The target is the Mos1 transposase HTH domain-containing protein from *Rhynchophorus ferrugineus*, possibly one domain of a longer chain, and the binder is an antibody Fv. Every structure and every ranking described here is a computational estimate taken from predicted interfaces; none has been measured.

Target sequence: MDKKEFRVLIKYCFVKGKNTVQAKTWLDAEFPDTTPGKSTIKYWYAKFTRGDMSTEDGERSGRPKEVFTEKNI

Starting binder, heavy chain then light chain: VH: EVQLVESGGGVVQPGGSLRLSCAASGFTFKKYDMHWVRQAPGKGLEWVSVILVDIGEIYYADSVKGRFSISRDDSKNSLYLQMNSLRTEDTALYYCAKSRPPVDDDGYYDESAMDVWGQGTTVTVSS VL: QSVLTQPPSASGTPGQRVTISCSGSSSNIGSDYVNWYQQLPGTAPKLLIYSNNKRPSGVPDRFSGSKSGTSASLAISGLQSEDEADYYCAAEDDNDNIVFGGGTKLTVL

Structure prediction before any mutation:
Amino acid sequence: MDKKEFRVLIKYCFVKGKNTVQAKTWLDAEFPDTTPGKSTIKYWYAKFTRGDMSTEDGERSGRPKEVFTEKNI
Amino acid sequence: EVQLVESGGGVVQPGGSLRLSCAASGFTFKKYDMHWVRQAPGKGLEWVSVILVDIGEIYYADSVKGRFSISRDDSKNSLYLQMNSLRTEDTALYYCAKSRPPVDDDGYYDESAMDVWGQGTTVTVSS
Amino acid sequence: QSVLTQPPSASGTPGQRVTISCSGSSSNIGSDYVNWYQQLPGTAPKLLIYSNNKRPSGVPDRFSGSKSGTSASLAISGLQSEDEADYYCAAEDDNDNIVFGGGTKLTVL
Repeated sequence: MDKKEFRVLIKYCFVKGKNTVQAKTWLDAEFPDTTPGKSTIKYWYAKFTRGDMSTEDGERSGRPKEVFTEKNI
Repeated sequence: EVQLVESGGGVVQPGGSLRLSCAASGFTFKKYDMHWVRQAPGKGLEWVSVILVDIGEIYYADSVKGRFSISRDDSKNSLYLQMNSLRTEDTALYYCAKSRPPVDDDGYYDESAMDVWGQGTTVTVSS
Repeated sequence: QSVLTQPPSASGTPGQRVTISCSGSSSNIGSDYVNWYQQLPGTAPKLLIYSNNKRPSGVPDRFSGSKSGTSASLAISGLQSEDEADYYCAAEDDNDNIVFGGGTKLTVL
């Protein structure tokens, strides 16, 4: 499963009311050894919590590599 | 050039207080999580605290909870550590450190990584 | 005792490959990413590896990281005298704390 497909599953976990530990546990059961780390799940949860439900990224979808964009919007 | 410069260290007696400062330059300070990490003489690294940029969440190591208070002033590009009820085991070199940006790196977001460190300020707690 | 376990020392000769282990638990390494820091004598730590196996800009590709289960490893190939330093692994735990290994002192013979 690629990284964009995991983002959709992370969003599903968020919408269903799982916390980040529960989401990590559930995803690990389905995708052993390939699930993103809990810190990646926490990143997406923080984005969803502030109301940004997009799963898109790109260099400038809000979080570019090596160039910091503002975390507090 | 990104720089972090700690200050405010010194010698205090047990039960005393100190306030450490960290002056940041060369980056947009308000956009990054900031950490304090300490290193006792001849010992390894021990994480102390973080203050996040988002809703301002703060976390402490158990060893300092209730005694230390982290804060930031984004208008002054400064990070602070108020240390109260100091103990001899708090003797260490105290570093401030900046998180990596929260960027996608092959599907990984690792905000715990600290990519820039200051040179540290020494705190000695002794009778 | 450090939360993550590293050997206290390691050694090698120039040109050789050395590995430094880091052992944790399901609540830290097993659930999140491992970072490695290099601390040269008398200096501040420097980020060497993040996200298990990624190198920051300026870190040579002879440094590599890996993770399996609750353990991680730092490998240094083509060992050089300037690699003599202390090396620390780190990870975030389920309480949002960062935990470090006890450090490994690498000697280049």

Residues are numbered sequentially along each chain shown, not by an antibody scheme. The surface being bound is mostly helical and rich in lysine and arginine, and the starting design meets it with many acidic side chains. In its modelled pose, heavy-chain Asp54 in CDR-H2 forms a salt bridge with target Arg50. In CDR-H3, heavy-chain Asp104 pairs with target Lys3 and Arg7, Pro102 rests against Tyr43, and Tyr109 sits over Thr40, Tyr43 and Trp44. The light chain holds the other side: Asp32 and Tyr33 in CDR-L1 grip the stretch from Gly37 to Thr40, while Glu92, Asp94 and Asp96 in CDR-L3 pair with Lys38 and Lys42. Each round makes its swaps in the best design so far, and they are kept only if the result ranks higher.

The first round lengthens two heavy-chain CDR-H3 acids, D104E + D106E. The pair is a poorer predicted binder, and neither swap is kept. Asp104 had bridged target Lys3 and Arg7, with Asp57 uncomfortably close; Glu104 pairs with Lys65 instead and still sits near Asp57. Residue 106, which had only grazed Lys3, now bonds to it through its backbone. The pose shifts, and light-chain Asp32 loses its hold on Ser39. Since the charge is unchanged, the extra length may be what fits poorly.

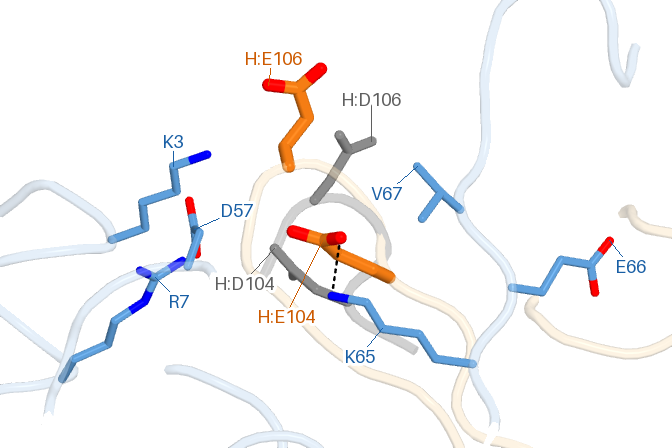
Heavy-chain D104E + D106E, old side chains gray and new ones orange, with target residues including Lys3, Arg7, Asp57 and Lys65 in blue. The close-ups each come from a single predicted structure, whose polar contacts are dashed; the discussion ignores those that don't recur across predictions.

The next round tries heavy-chain V103A + E111F, both in CDR-H3. It scores below the best design so far as a predicted binder, which therefore stands. Residue 103 has no steady target contact before or after. Glu111 had only brushed Tyr43, whereas Phe111 lies against Tyr43, Gly62, Arg63 and Pro64. As the pose shifts, though, Asp104 loses its salt bridges to Lys3 and Arg7, and Pro102 leaves Tyr43. The new aromatic contact probably does not repay those losses.

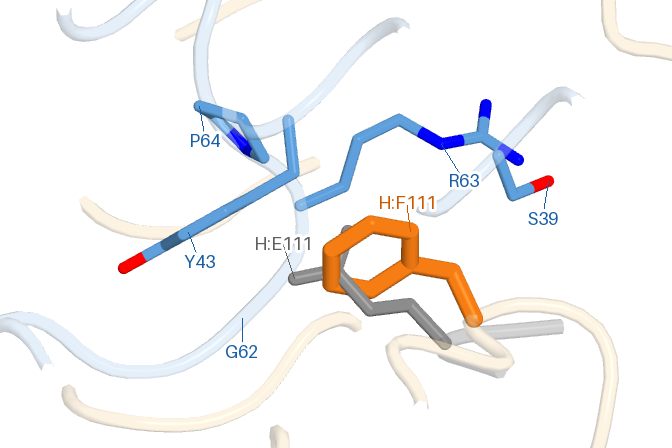
Heavy-chain E111F, with the old binder laid onto the new pose, near target Ser39, Tyr43, Gly62, Arg63 and Pro64.

Now heavy-chain D54I in CDR-H2 is paired with P101N in CDR-H3. The modelled interaction gets much weaker, and both swaps are dropped. Asp54 had formed the salt bridge with target Arg50, while Pro101 had no steady contact. The variant's pose is too uncertain to say what replaces them. Isoleucine cannot pair with Arg50 by charge, which may contribute, but the two swaps cannot be told apart.

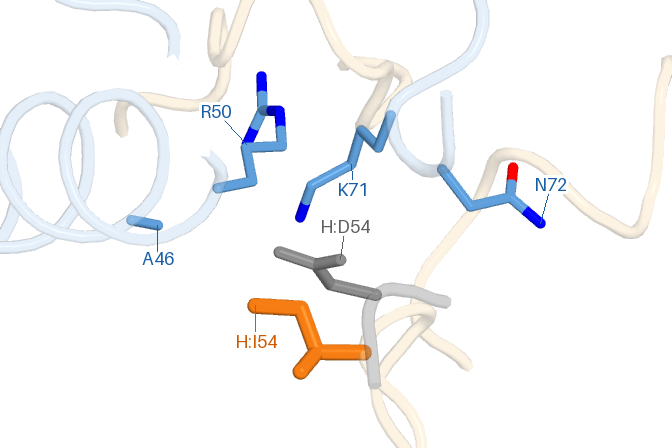
Heavy-chain D54I, laid onto the earlier design's pose, near target Ala46, Arg50, Lys71 and Asn72.

Heavy-chain P101T + G107W follows, again in CDR-H3. This variant is far inferior by the score, and the predicted best is unchanged. Pro101 touches nothing steadily, and Gly107 makes only slight contact with target Lys3 and Thr40. No dependable new contacts can be read from the model. Tryptophan is far bulkier than glycine, so crowding is a plausible cause.

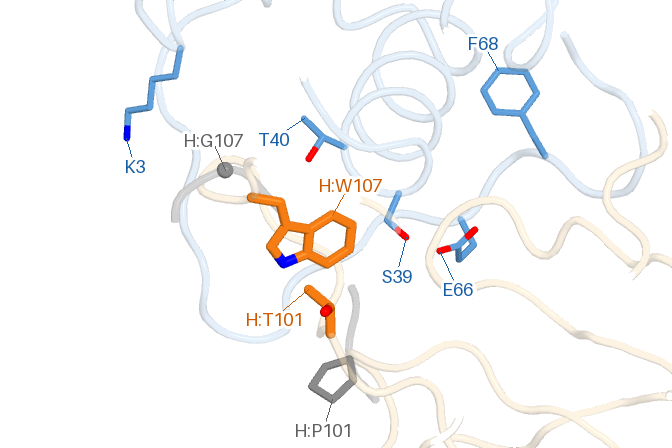
Heavy-chain P101T + G107W near target Lys3, Ser39, Thr40, Glu66 and Phe68.

The following round changes both chains, with heavy-chain Y32P in CDR-H1 and light-chain D32S in CDR-L1. It ranks far lower in the predictions, so neither swap goes forward. Heavy-chain Tyr32 had no steady contact. Light-chain Asp32 had been busy, lying against target Lys38 and Ser39 and hydrogen-bonding to Ser39, including its backbone. The new pose is unreliable, but serine is smaller and uncharged, so it probably makes a weaker partner there.

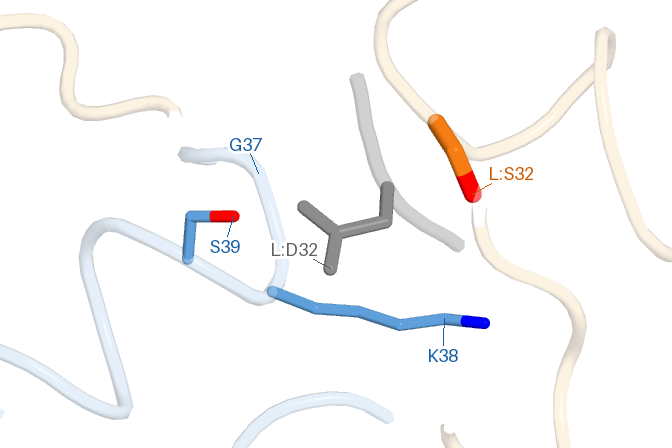
Light-chain D32S near target Gly37, Lys38 and Ser39.

Heavy-chain E111F returns, this time with light-chain D96N in CDR-L3. The combination is a poorer predicted binder and is set aside. Phe111 now rests on target Ser39, and Asn96 keeps a hydrogen bond to Lys42 where Asp96 had a salt bridge. The pose moves: heavy-chain Asp54 and Ile55 settle against Tyr43, with Ile55 also reaching Lys42, but Asp104 loses Lys3 and Arg7, and Pro102 loses Tyr43. Trading charged pairs for neutral contacts may explain part of the drop.

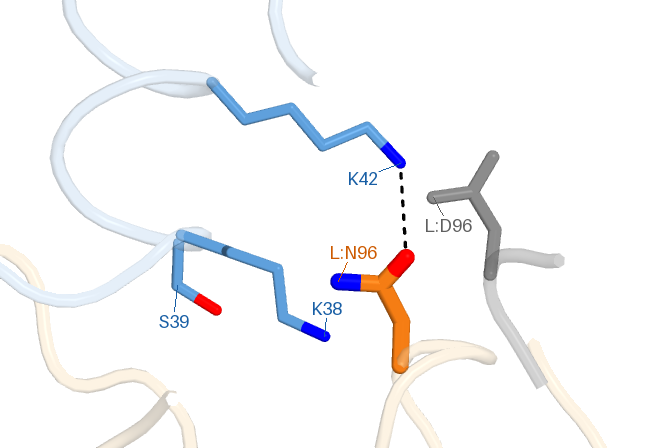
Light-chain D96N near target Lys38, Ser39 and Lys42.

Light-chain D96N is then combined with heavy-chain D54R in CDR-H2. This pair also scores below the best design so far in the predictions, and it is not kept. The originals had formed salt bridges, Asp96 with target Lys42 and Asp54 with Arg50. The replacement contacts cannot be modelled reliably. An arginine facing Arg50 would set like charges together, a likely handicap, though D96N may contribute too.

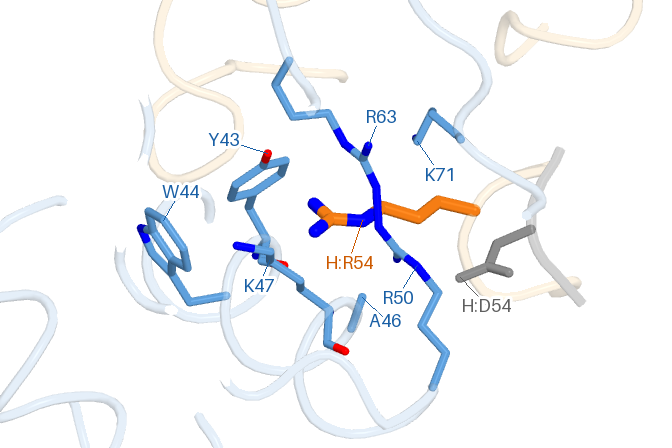
Heavy-chain D54R, laid onto the earlier design's pose, near target residues including Tyr43, Lys47, Arg50 and Arg63.

Heavy-chain Y109R in CDR-H3 comes next, with light-chain D93G in CDR-L3. The predicted binding falls sharply, and the best design so far keeps both original residues. Tyr109 had lain against target Thr40, Tyr43 and Trp44, bonded to Thr40 through its backbone and hydrogen-bonded to Asp57; Asp93 had merely grazed Lys38. The variant gives no trustworthy pose. Losing the aromatic ring of Tyr109 is a reasonable suspect.

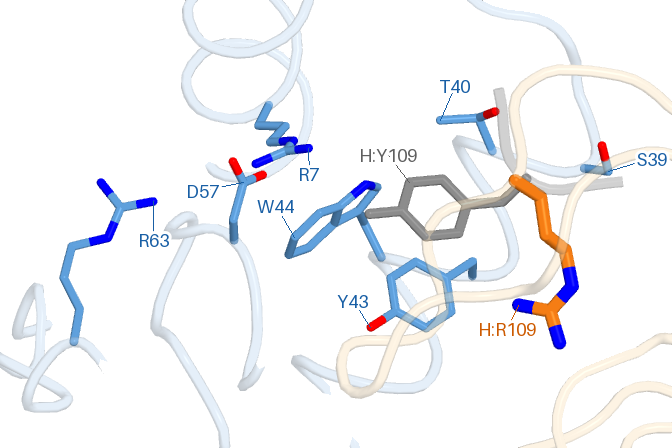
Heavy-chain Y109R near target residues including Thr40, Tyr43, Trp44 and Asp57.

Another CDR-H3 pair, heavy-chain P102I + G107T, is tried. It is a much poorer predicted binder, and nothing carries over. Pro102 had rested on target Tyr43, and Gly107 had lightly touched Lys3 and Thr40. With no reliable pose, the contacts do not settle the cause. Isoleucine is nonpolar too, so lost greasiness alone is not an obvious answer.

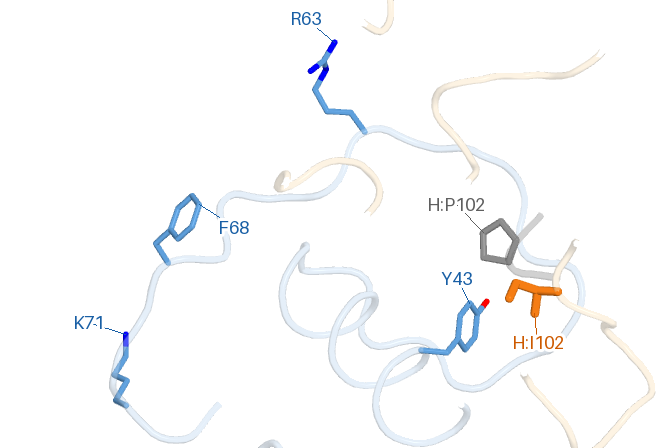
Heavy-chain P102I near target Tyr43, Arg63, Phe68 and Lys71.

Heavy-chain G56N in CDR-H2 is next joined to light-chain E92L in CDR-L3. The pair ranks far higher as a predicted binder, and both swaps are carried forward. Residue 56 has no steady contact in either version. Glu92 had formed a salt bridge with target Lys42, while Leu92 only skims Lys38, Ser39 and Lys42. Elsewhere, heavy-chain Tyr59 now covers Lys42, Asp105 bonds to Arg7 through its backbone, and Asp106 lies against Lys3. Asp104 gives up Lys3 and Arg7 but also moves away from the like charge of Asp57. The gain seems to come from the shifted pose rather than from the new side chains' own contacts.

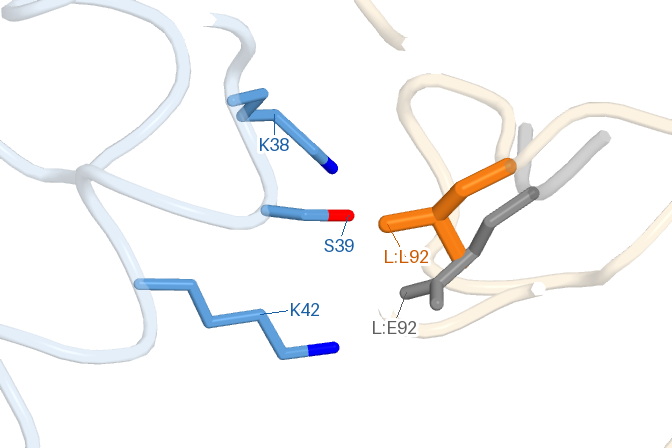
Light-chain E92L near target Lys38, Ser39 and Lys42.

On this new background, heavy-chain Y108A + Y109E alters neighbouring CDR-H3 tyrosines. The modelled interaction becomes far weaker, and the tyrosines stay. Tyr108 had covered target Lys3, Pro36 and Thr40; Tyr109 had bonded to Thr40 through its backbone and lain against Tyr43 and Arg63. Both replacements make only fleeting contact around Thr40. Light-chain Ser31 and Asp94 gain bonds to Lys38, but heavy-chain Tyr59, Asp105 and Asp106 lose theirs to Lys42, Arg7 and Lys3. The loss of two large aromatic side chains probably matters.

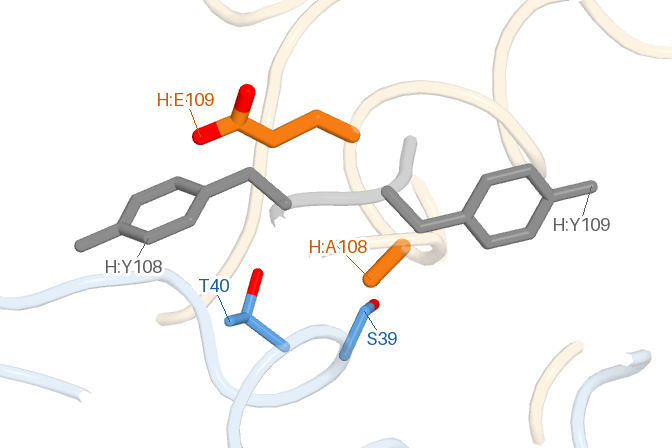
Heavy-chain Y108A + Y109E, with the old binder laid onto the new pose, near target Ser39 and Thr40.

A gentler round pairs heavy-chain F27L in CDR-H1 with Y59F in CDR-H2. The predicted ranking is essentially unchanged, so the best design so far is retained without them. Residue 27 has no steady contact either way, and Phe59 still lies against target Lys42 as Tyr59 did, despite some movement of the pose. The tyrosine's hydroxyl appears to add little here.

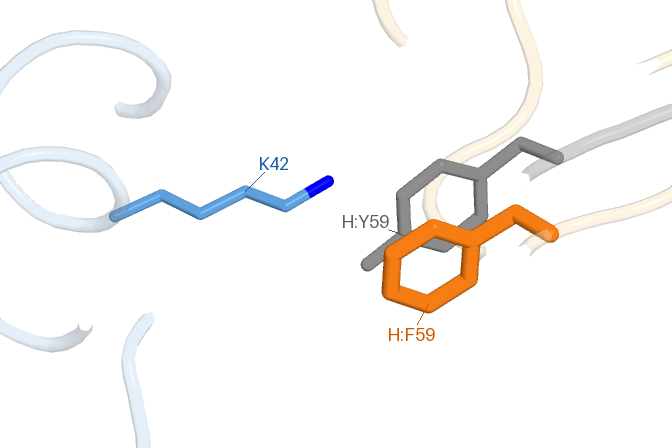
Heavy-chain Y59F near target Lys42.

Heavy-chain Y109N in CDR-H3 is then tested with light-chain L92F in CDR-L3. This version is far inferior by the predicted score, and neither swap is adopted. Tyr109 had its backbone bonds to target Thr40 and its contacts with Tyr43 and Arg63; Leu92 had only light ones. No dependable pose shows what follows. Asparagine is small and has no ring to offer Tyr43, a probable weakness, although L92F could also be involved.

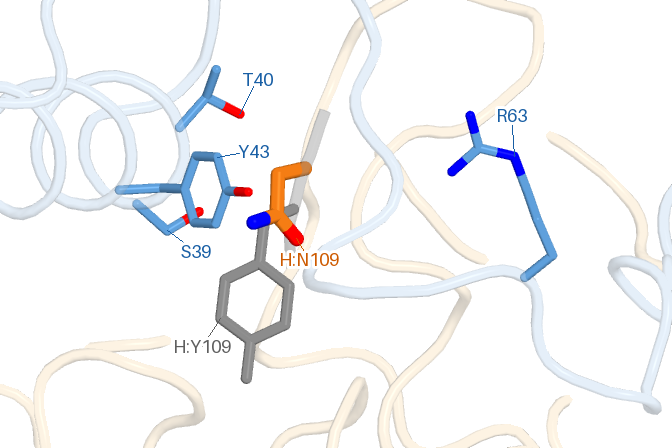
Heavy-chain Y109N near target Ser39, Thr40, Tyr43 and Arg63.

The next pair is heavy-chain I55H in CDR-H2 and light-chain D96P in CDR-L3. It ranks far below the best design so far in the predictions, which keeps Ile55 and Asp96. Ile55 had nestled against target Ala46 and Thr49; His55 turns to Arg63 and Pro64, hydrogen-bonding to the Arg63 backbone. Asp96 had bridged Lys38 and Lys42, whereas Pro96 just grazes Lys42. Light-chain Ser27, Ser31 and Asp94 pick up Lys38, but heavy-chain Tyr59, Pro102 and Asp105 lose their contacts. Proline's lack of charge opposite two lysines may be one cause.

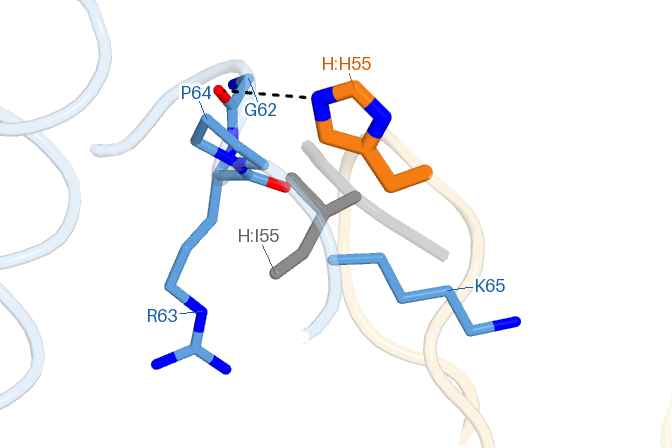
Heavy-chain I55H, with the old binder laid onto the new pose, near target Gly62, Arg63, Pro64 and Lys65.

Heavy-chain D33V in CDR-H1 is now joined to light-chain Y33R in CDR-L1. The result is a far poorer predicted binder, and both swaps are discarded. Heavy-chain Asp33 had a salt bridge with target Arg63. Light-chain Tyr33 had lain against Gly37 and Ser39 while hydrogen-bonding to the Gly37 backbone and to Thr40. Neither replacement makes steady contact, and heavy-chain Tyr59, Asp105 and Asp106 also lose their partners. An added positive charge probably suits this basic surface badly.

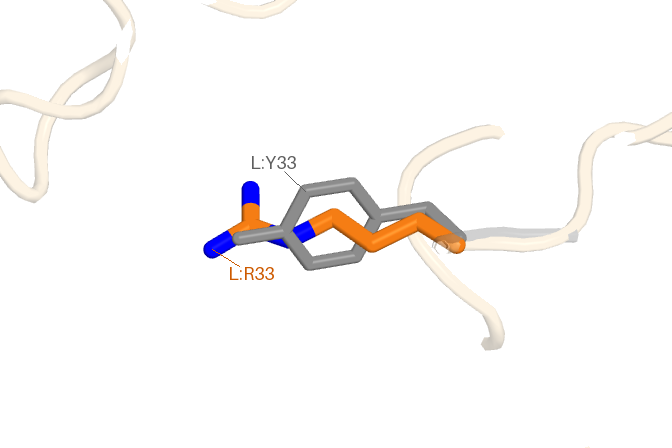
Light-chain Y33R, with the old binder laid onto the new pose; no target residue is close enough to be drawn.

Heavy-chain G26S in CDR-H1 and P101M in CDR-H3 make up the following round. The predicted interaction is much weaker, and the design reverts to Gly26 and Pro101. Neither position has a steady target contact before or after, so direct contacts do not explain the result. The pose does shift: Pro102 leaves target Tyr43, Asp106 loses its backbone bond to Arg7, and Tyr108 moves off Thr40, while Tyr109 meets Ser39 and light-chain Asp94 pairs with Lys38. An indirect effect on the loops is possible.

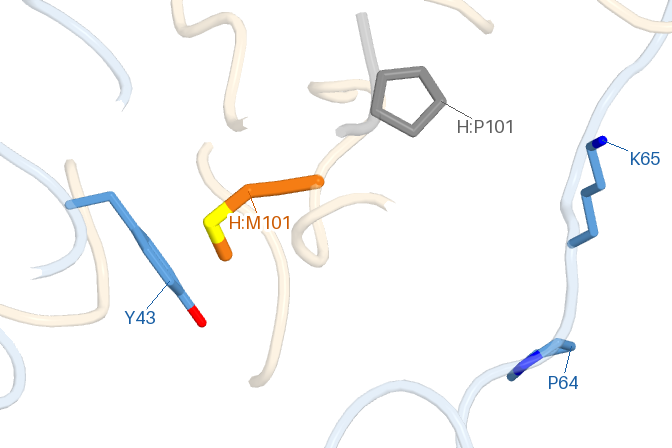
Heavy-chain P101M near target Tyr43, Pro64 and Lys65.

Heavy-chain D54I is tried again, now with light-chain N97Q in CDR-L3. This time the variant is a better predicted binder, and both swaps are kept. In the current pose Asp54 had only brushed target Arg50 and Arg63, so there was no salt bridge to lose. Ile54 lies against Tyr43, Ala46, Lys47 and Arg50. Residue 97 has no steady contact in either form. Heavy-chain Asp104 regains its salt bridge with Lys3, while Asp105 loses its backbone bond to Arg7. The nonpolar contact made by Ile54 is a likely contributor.

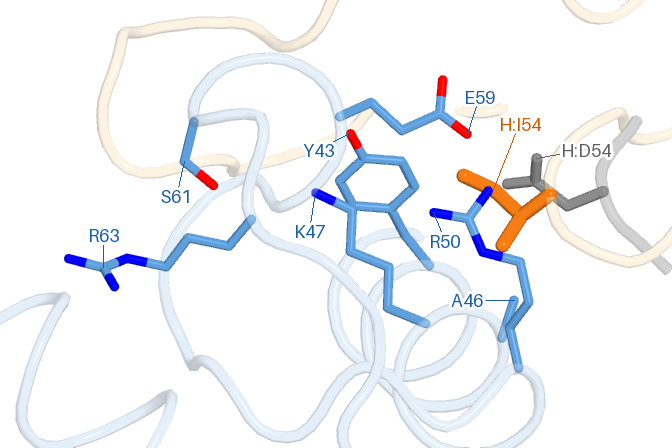
Heavy-chain D54I near target residues including Tyr43, Ala46, Lys47 and Arg50.

That design is the overall best. It carries heavy-chain D54I + G56N and light-chain E92L + N97Q, and it ranks far above the start as a predicted binder, with moderate confidence in its modelled interface.

Final binder, heavy chain then light chain: VH: EVQLVESGGGVVQPGGSLRLSCAASGFTFKKYDMHWVRQAPGKGLEWVSVILVIINEIYYADSVKGRFSISRDDSKNSLYLQMNSLRTEDTALYYCAKSRPPVDDDGYYDESAMDVWGQGTTVTVSS VL: QSVLTQPPSASGTPGQRVTISCSGSSSNIGSDYVNWYQQLPGTAPKLLIYSNNKRPSGVPDRFSGSKSGTSASLAISGLQSEDEADYYCAALDDNDQIVFGGGTKLTVL

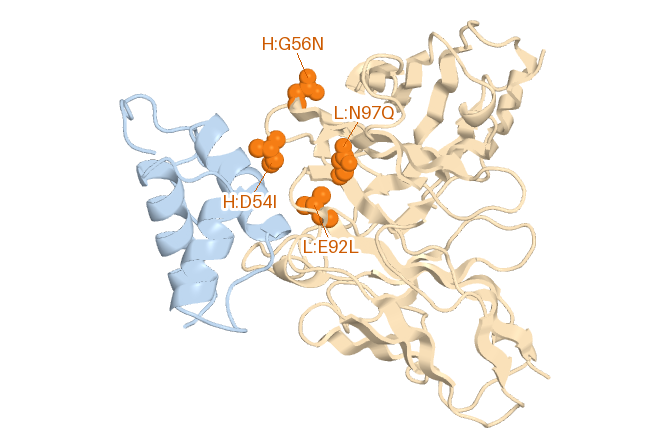
The whole final complex, target pale blue and binder pale orange, with the side chains that differ from the start shown as orange spheres.

Taken together, the predictions favor a binder that combines aromatic, nonpolar and well-placed acidic side chains. Heavy-chain Tyr109 is central, set over target Thr40 and Tyr43; arginine, glutamate and asparagine there all accompany large drops, though always beside another swap. Tyr108 next to it likewise favors an aromatic. In CDR-H2, residues 54 and 55 favor nonpolar side chains against the helix around Ala46, but the value of Ile54 depends on its setting, since the same swap fared badly in the original pose beside P101N. At 59, either tyrosine or phenylalanine serves to cover Lys42.

Acids are favored where they meet a basic partner: light-chain Asp96 with Lys38 and Lys42, and heavy-chain Asp104 and Asp106 with Lys3 and Arg7. Length may matter, as glutamate at 104 and 106 together did worse. Not every acid is needed, since the best design has leucine at light-chain 92. Light-chain Asp32 and Tyr33 are best left to hold Gly37 to Thr40.

The predictions also advise against adding positive charge to face this basic surface, and against replacing heavy-chain Pro101 or Gly107. Every swap tried at those two positions came with a large drop, although none was tested alone and Pro101 touches nothing directly.